The binder covers a patch of β-sheet on a SnoaL-like domain-containing protein from Actinomycetes. The strands there expose leucines, valines and a tryptophan, with a histidine and several charged side chains around them. All the structures and binding outcomes described here are computed predictions rather than measurements.

Target sequence: MTAPEIIVERQLAAYNSHDLDAFAATYAPDVCINRRSGDRLLGRDAVRQAYADMFAKGRCRAEIVGRLTEGDWVVDHEIAHGVTDDPLRVLVAYRVRDGLIDHVDFLG

Starting design, a minibinder of 67 residues: MLSEEELRRKFARYVRFMYENGMDPAVIKLIARLLRITVGLREAVEILKEVVENAKRASGESDSDSQ

A model of the two together, with the target as the first chain:
Amino acid sequence: MTAPEIIVERQLAAYNSHDLDAFAATYAPDVCINRRSGDRLLGRDAVRQAYADMFAKGRCRAEIVGRLTEGDWVVDHEIAHGVTDDPLRVLVAYRVRDGLIDHVDFLG
Amino acid sequence: MLSEEELRRKFARYVRFMYENGMDPAVIKLIARLLRITVGLREAVEILKEVVENAKRASGESDSDSQ
Repeated sequence: MTAPEIIVERQLAAYNSHDLDAFAATYAPDVCINRRSGDRLLGRDAVRQAYADMFAKGRCRAEIVGRLTEGDWVVDHEIAHGVTDDPLRVLVAYRVRDGLIDHVDFLG
Repeated sequence: MLSEEELRRKFARYVRFMYENGMDPAVIKLIARLLRITVGLREAVEILKEVVENAKRASGESDSDSQ
């Protein structure tokens, strides 16, 4: 397993256990997340705040249909459960630098 | 219903557009490869269409602005 894949897998495990502290710790302090809506989350604190309610409800679960890695990038084809009434198909790219996720694009 | 050949041409066209729209080449490569192994071609084309549409909105392209 590549180094980028290791941290993204840790982030997935934290997401699926609804562990906000472990989840936030996988991101760089200055992470940039581009949401599907076009909105941006800037910084680890923004990530923590954005996910707090969803993790507290404890219903979200991510299922990875497929994953590929090249260089610093990991791309996941994901099914998100427990966020919307119906499962949501998501294509997401993660960039890993210095063992932390520093950029995320929710692509489709 | 589009033929397999037509779907492959659409797939290639959307991939080309992602390059033209400035998406990171590594990400484009991974998306294209991943879709070919996780879904059927028809679904892959539909997903790429959505990716391209999202990229256009994120880039702030303004073709509705002549008002």

The binder's second helix lies across the sheet, reaching from target Trp73 past Leu68 and Val75 to Val65 and His77. Its third helix meets target Arg89 and Leu107. Each step makes one or more substitutions in the baseline, the best binder so far, which at first is the starting design.

## Step 1: D24M

Binder Asp24 sits in the loop leading into the second helix and rests against target Trp73. With methionine here, the design is predicted to bind worse, and the substitution is dropped. Met24 only grazes the tryptophan, and binder Lys29 stops packing against target Glu70. A longer, greasier side chain apparently gains nothing from having an aromatic ring nearby.

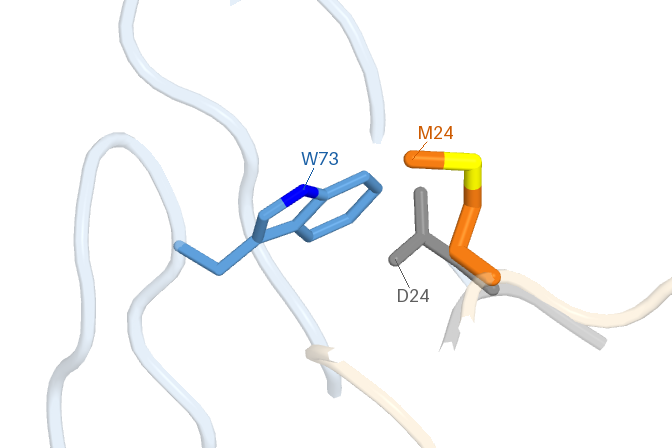
D24M beside target Trp73, with the old side chain in gray, the new one in orange and the target residue in blue. Only one of the repeated predictions is pictured each time, with dashes for its possible hydrogen bonds; the text counts only contacts that most of the models share.

## Step 2: L30V

Leu30, on the binder's second helix, nestles among target Leu68, Thr69, Glu70, Trp73 and Val75. The predicted effect of valine is probably negative, so leucine stays. Val30 no longer reaches Thr69 or Trp73, and the pose shifts, bringing binder Asp63 into a salt bridge with target Arg35 and a hydrogen bond with target Ser37. Those gains may not make up for a less well filled central site.

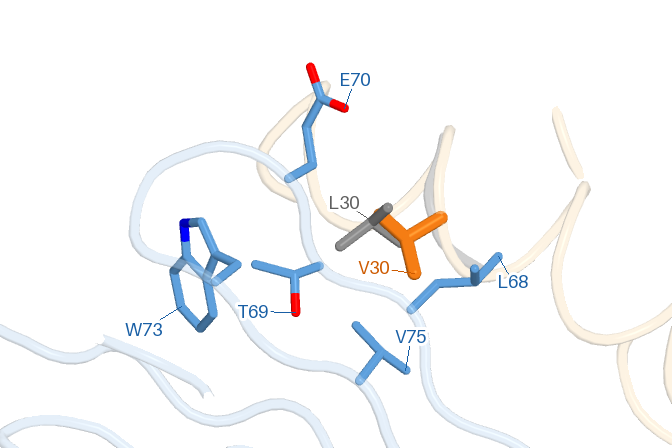
L30V among target Leu68, Thr69, Glu70, Trp73 and Val75.

## Step 3: L34N

One turn along, binder Leu34 spans two target strands, touching Gly66, Arg67 and Leu68 on one and Val75, Asp76 and His77 on the other. Asparagine is predicted to be harmless but no improvement, and the baseline stands. The binder adopts a different pose, in which Asn34 contacts target Leu68 and hydrogen-bonds to target Glu70. The tie therefore says little about whether a polar group suits the original site.

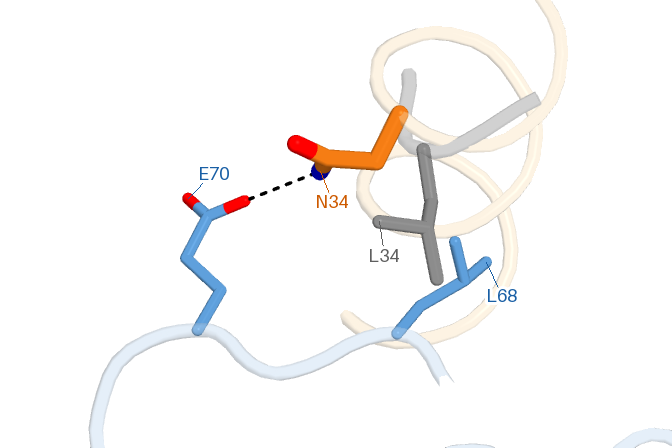
L34N with target Leu68 and Glu70, the old binder laid onto the new pose.

## Step 4: R33Y and V51W

Binder Arg33 lies against target Leu68 and forms a salt bridge with Glu70, while Val51, on the binder's third helix, touches target Leu107. Together the substitutions are predicted to be very harmful, and both are discarded. The binder can no longer be placed with confidence. Tyrosine cannot keep the charge pair and tryptophan may be too bulky, but the two effects cannot be separated.

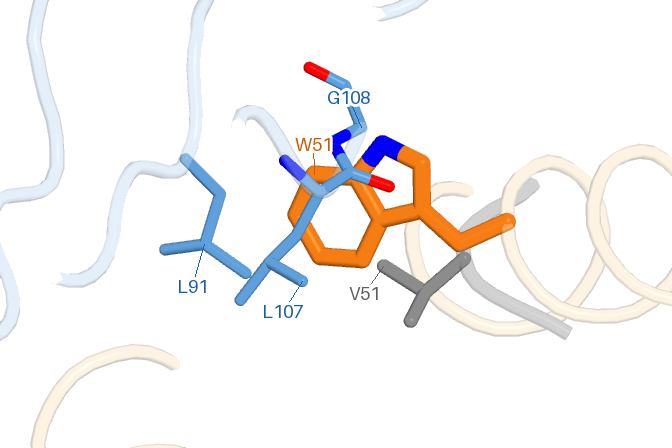
V51W near target Leu91, Leu107 and Gly108, the variant laid onto the earlier design's pose.

## Step 5: D24G

Glycine removes the side chain with which binder Asp24 touches target Trp73. This variant is predicted to bind far worse and is set aside. No reliable pose emerges. An aspartate just ahead of a helix often steadies its first turn, so glycine may loosen the local backbone as well as giving up the contact.

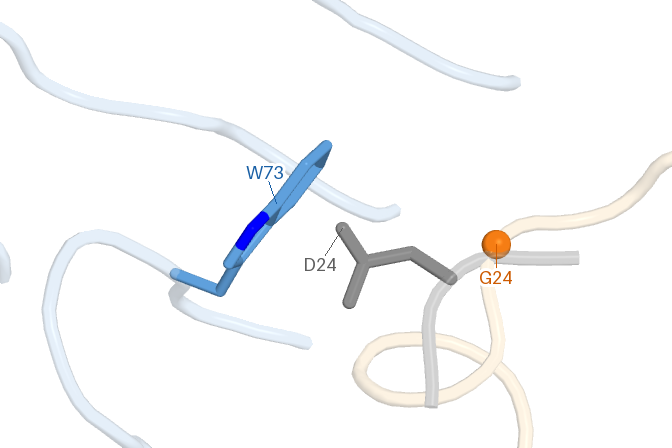
D24G next to target Trp73.

## Step 6: K29R and L34T

Binder Lys29 packs against target Glu70 and pairs with its charge, and binder Leu34 covers the strands around target Leu68 and Val75. The predicted effect is strongly negative, leaving the baseline unchanged. There is no trustworthy pose to inspect. Threonine is short and a poor helix former, which makes it a plausible culprit, although this step does not test it alone.

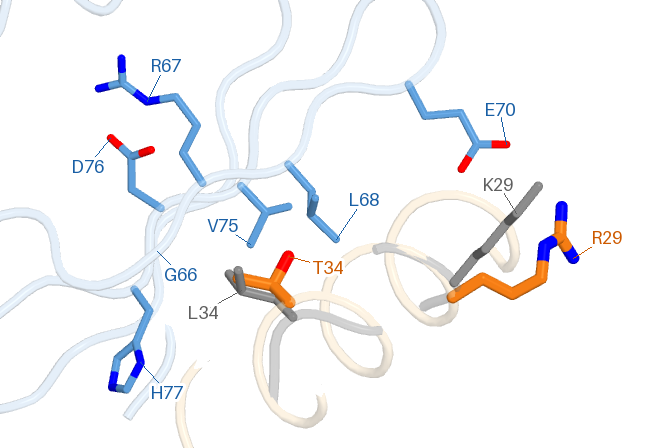
L34T and K29R with target Gly66, Arg67, Leu68, Glu70, Val75, Asp76 and His77.

## Step 7: I37N and E50F

Both binder residues are peripheral: Ile37 on the second helix brushes target Leu68, and Glu50 on the third just reaches target Gly108. The pair is predicted to be very harmful and is not kept. The binder's placement becomes uncertain, and such light original contacts do not explain so large a loss.

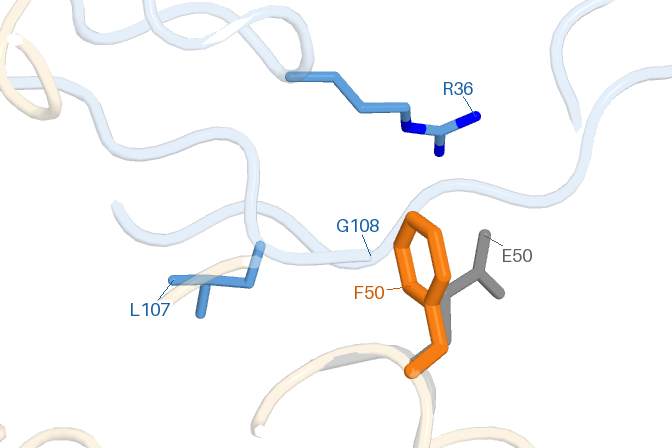
E50F near target Arg36, Leu107 and Gly108, the variant laid onto the earlier design's pose.

## Step 8: A26T

Ala26, near the start of the binder's second helix, makes only glancing contact with target Trp73. With threonine the design is predicted to bind far better, and it becomes the baseline. The pose shifts, and Thr26 packs against both target Glu70 and Trp73. The larger side chain probably fills space that alanine leaves open, and its methyl and hydroxyl groups may suit a spot between a ring and a carboxylate.

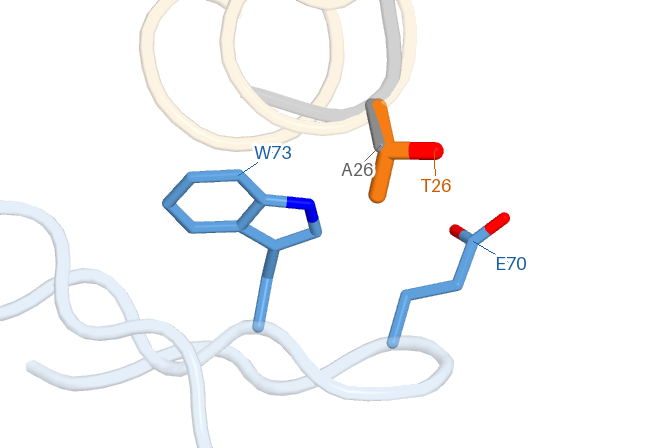
A26T with target Glu70 and Trp73.

## Step 9: L30E

In the new baseline, binder Leu30 still contacts target Leu68, Thr69, Glu70, Trp73 and Val75. Glutamate has a strongly negative predicted effect and is rejected. The complex has no dependable pose. The likely trouble is a negative charge pushed among hydrophobic side chains and next to target Glu70. Taken with valine, this suggests that the site needs both reach and nonpolar character.

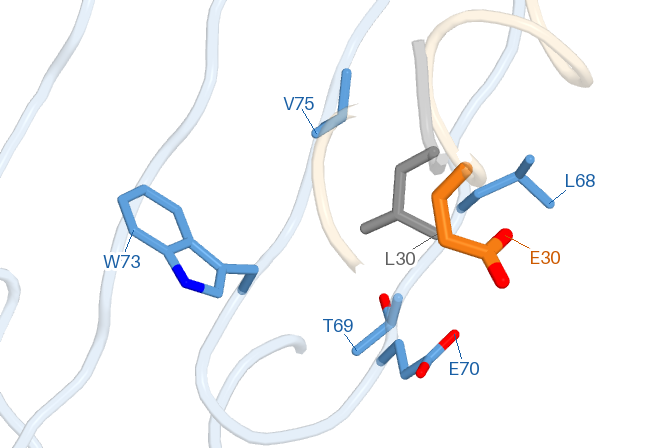
L30E among target Leu68, Thr69, Glu70, Trp73 and Val75, the variant laid onto the earlier design's pose.

## Step 10: E43Y and N54F

On the binder's third helix, Glu43 has no consistent target contact in this baseline, while Asn54 hydrogen-bonds to the backbone of target Leu107. The double substitution is predicted to be harmful, so neither is retained. Tyr43 also finds no steady partner, and Phe54 leans on target Arg36. Elsewhere, binder Leu30 loses target Trp73 and binder Ile37 loses target Leu68. The missing hydrogen bond and looser second-helix packing could both contribute.

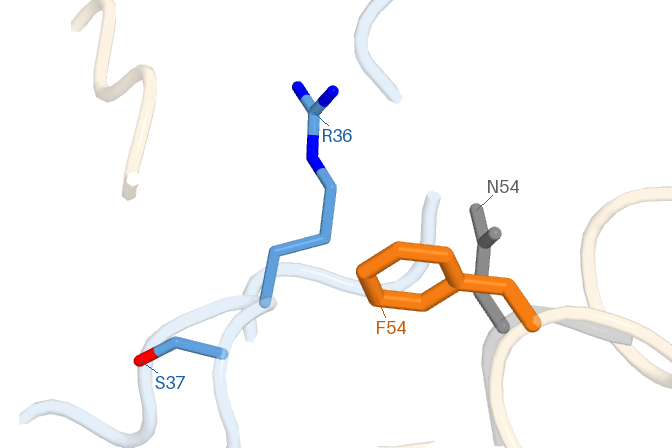
N54F with target Arg36 and Ser37, the old binder laid onto the new pose.

## Step 11: V27I and I31V

On the binder's second helix, Val27 touches target Trp73 and Ala93, and Ile31 touches target Leu91 and Leu107. The predicted effect is neutral, and the baseline is unchanged. Ile27 keeps the same partners, whereas Val31 only skims target Val75, Leu91 and Leu107. Binder Leu30 loses target Trp73, but binder Asn54 gains packing against target Arg36 and a hydrogen bond to its backbone. The gains and losses may roughly cancel.

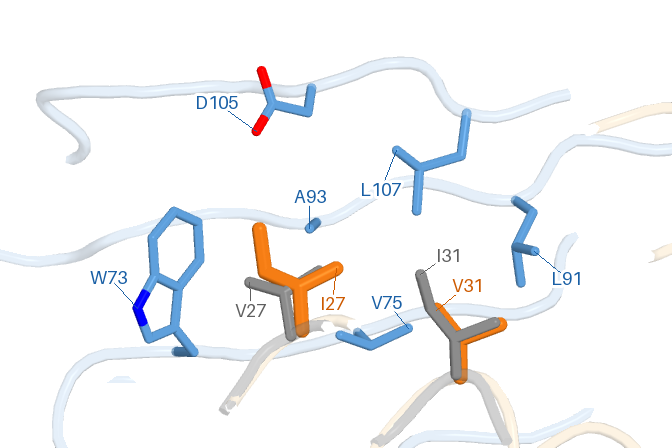
V27I and I31V with target Trp73, Val75, Leu91, Ala93, Asp105 and Leu107.

## Step 12: D24L and L34I

This step changes binder Asp24, against target Trp73, and binder Leu34, over the strands bearing target Leu68 and Val75. The variant is predicted to bind far worse and is dropped. Both new side chains keep the partners of the old ones, so the contacts do not account for the result.

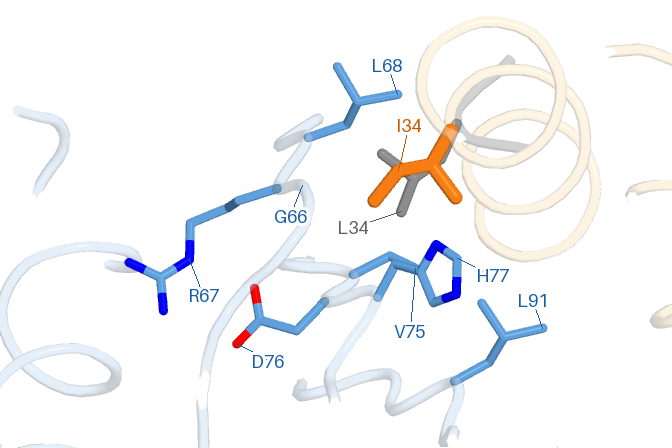
L34I, from the double substitution, with target Gly66, Arg67, Leu68, Val75, Asp76, His77 and Leu91.

## Step 13: L34I

Here binder Leu34, touching target Gly66 through Leu68 and Val75 through His77, is replaced alone. Isoleucine is predicted to be harmless, though with no advantage it is not adopted. It covers the same residues, and binder Glu50 gains contact with target Gly108. This points to D24L, alone or in combination, as the source of the previous loss. Leucine, like methionine and glycine, lacks a polar group that could steady the binder's loop.

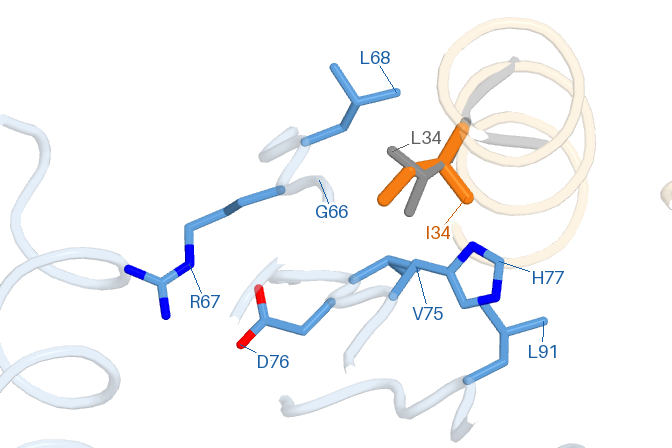
L34I alone, with target Gly66, Arg67, Leu68, Val75, Asp76, His77 and Leu91.

## Step 14: K29R and I47M

Binder Lys29 both packs and pairs with target Glu70, and Ile47, on the binder's third helix, rests on target Arg89. The combination is predicted to be helpful, and both substitutions join Thr26 in the baseline. Arg29 keeps the salt bridge without the packing, while Met47 reaches target His77 as well as Arg89. Methionine's flexible length may extend the covered surface, but neither substitution can be credited alone. Arginine's acceptability here also adds to the suspicion of L34T in step 6.

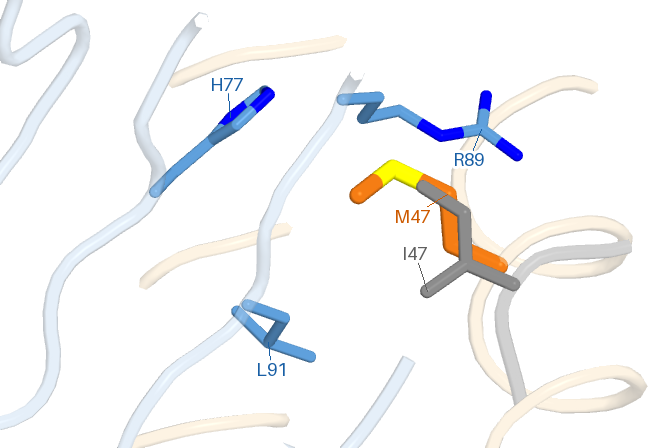
I47M with target His77, Arg89 and Leu91.

## Step 15: I31A

Binder Ile31 now packs against target Leu107. Trimming it to alanine leaves predicted binding about the same, and isoleucine remains. Ala31 has only faint contact with target Val75, Leu91 and Leu107, but binder Met23 and Val27 both pick up Leu107. These neighbours seem able to compensate for the lost bulk.

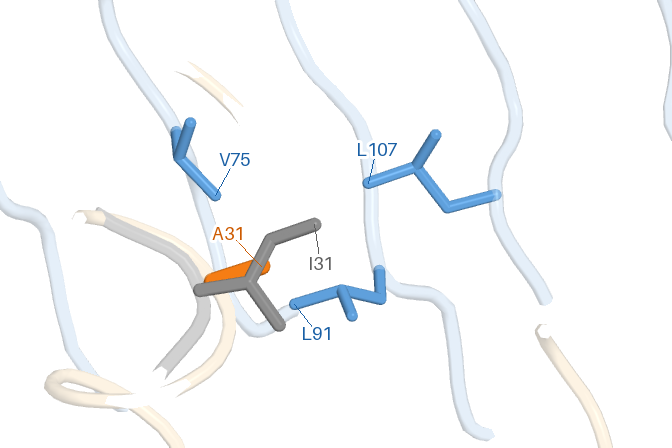
I31A near target Val75, Leu91 and Leu107.

## Step 16: D24N and I28V

Binder Asp24 lies against target Trp73, while Ile28, in the binder's second helix, has no lasting target contact. The predicted effect is neutral, and the pair is not carried forward. Asn24 stays on the tryptophan, and Val28 remains without a steady partner. Asparagine resembles aspartate in size and hydrogen bonding, so those properties probably matter more here than the charge.

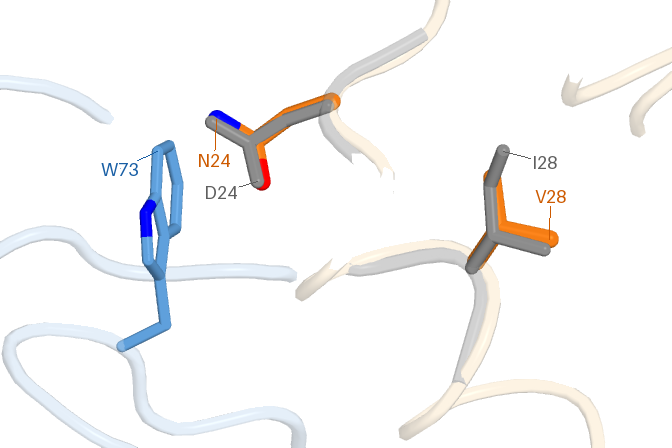
D24N and I28V with target Trp73.

## Step 17: V51F

Val51, on the binder's third helix, sits against target Leu107. The phenylalanine variant is predicted to bind worse, so valine stays. Phe51 still touches Leu107, but binder Asn54 loses its hydrogen bond to that residue's backbone. The ring may hold the helix too far from the strand, which would also fit the loss seen when tryptophan is part of step 4.

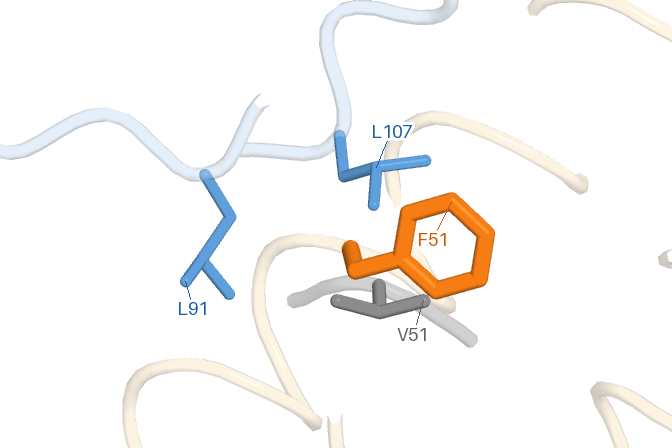
V51F beside target Leu91 and Leu107.

## The final design and what the target favors

The best design is the baseline from step 14. It carries A26T, K29R and I47M and is predicted to bind far better than the start.

Final sequence: MLSEEELRRKFARYVRFMYENGMDPTVIRLIARLLRITVGLREAVEMLKEVVENAKRASGESDSDSQ

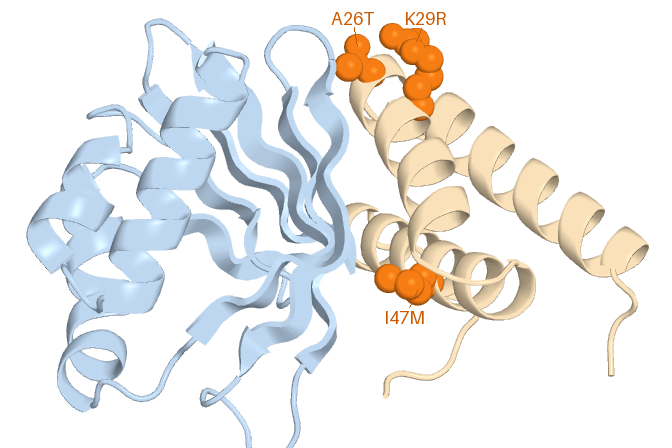
The whole final complex, with the target in pale blue, the binder in pale orange and the side chains that differ from the start as orange spheres.

The predictions favor a helix that lays aliphatic side chains across the sheet. Binder Leu30 sits among target Leu68, Trp73 and Val75, and leucine or isoleucine at binder position 34 spans the strands in this pose. Around target Trp73, they favor aspartate or asparagine at binder position 24 and threonine at 26, the clearest single gain, with binder Val27 alongside. Binder position 31 tolerates smaller side chains.

Polar contacts border this core in the modelled complex. Binder Arg29 and Arg33 pair with target Glu70, and binder Thr38 hydrogen-bonds to target His77. On the third helix, binder Glu43 and Glu50 pair with target Arg89, and Glu50 also with target Arg36. The favored design has binder Met47 over target His77 and Arg89, and a compact Val51 on target Leu107, whose backbone hydrogen-bonds to binder Asn54.

The predictions argue against glycine or a hydrophobic residue at binder position 24, and against a negative charge, or probably a shorter side chain, at 30. They also discourage aromatic bulk at 51. Every other variant that adds an aromatic ring fares worse too, though always with a second substitution that may share the blame.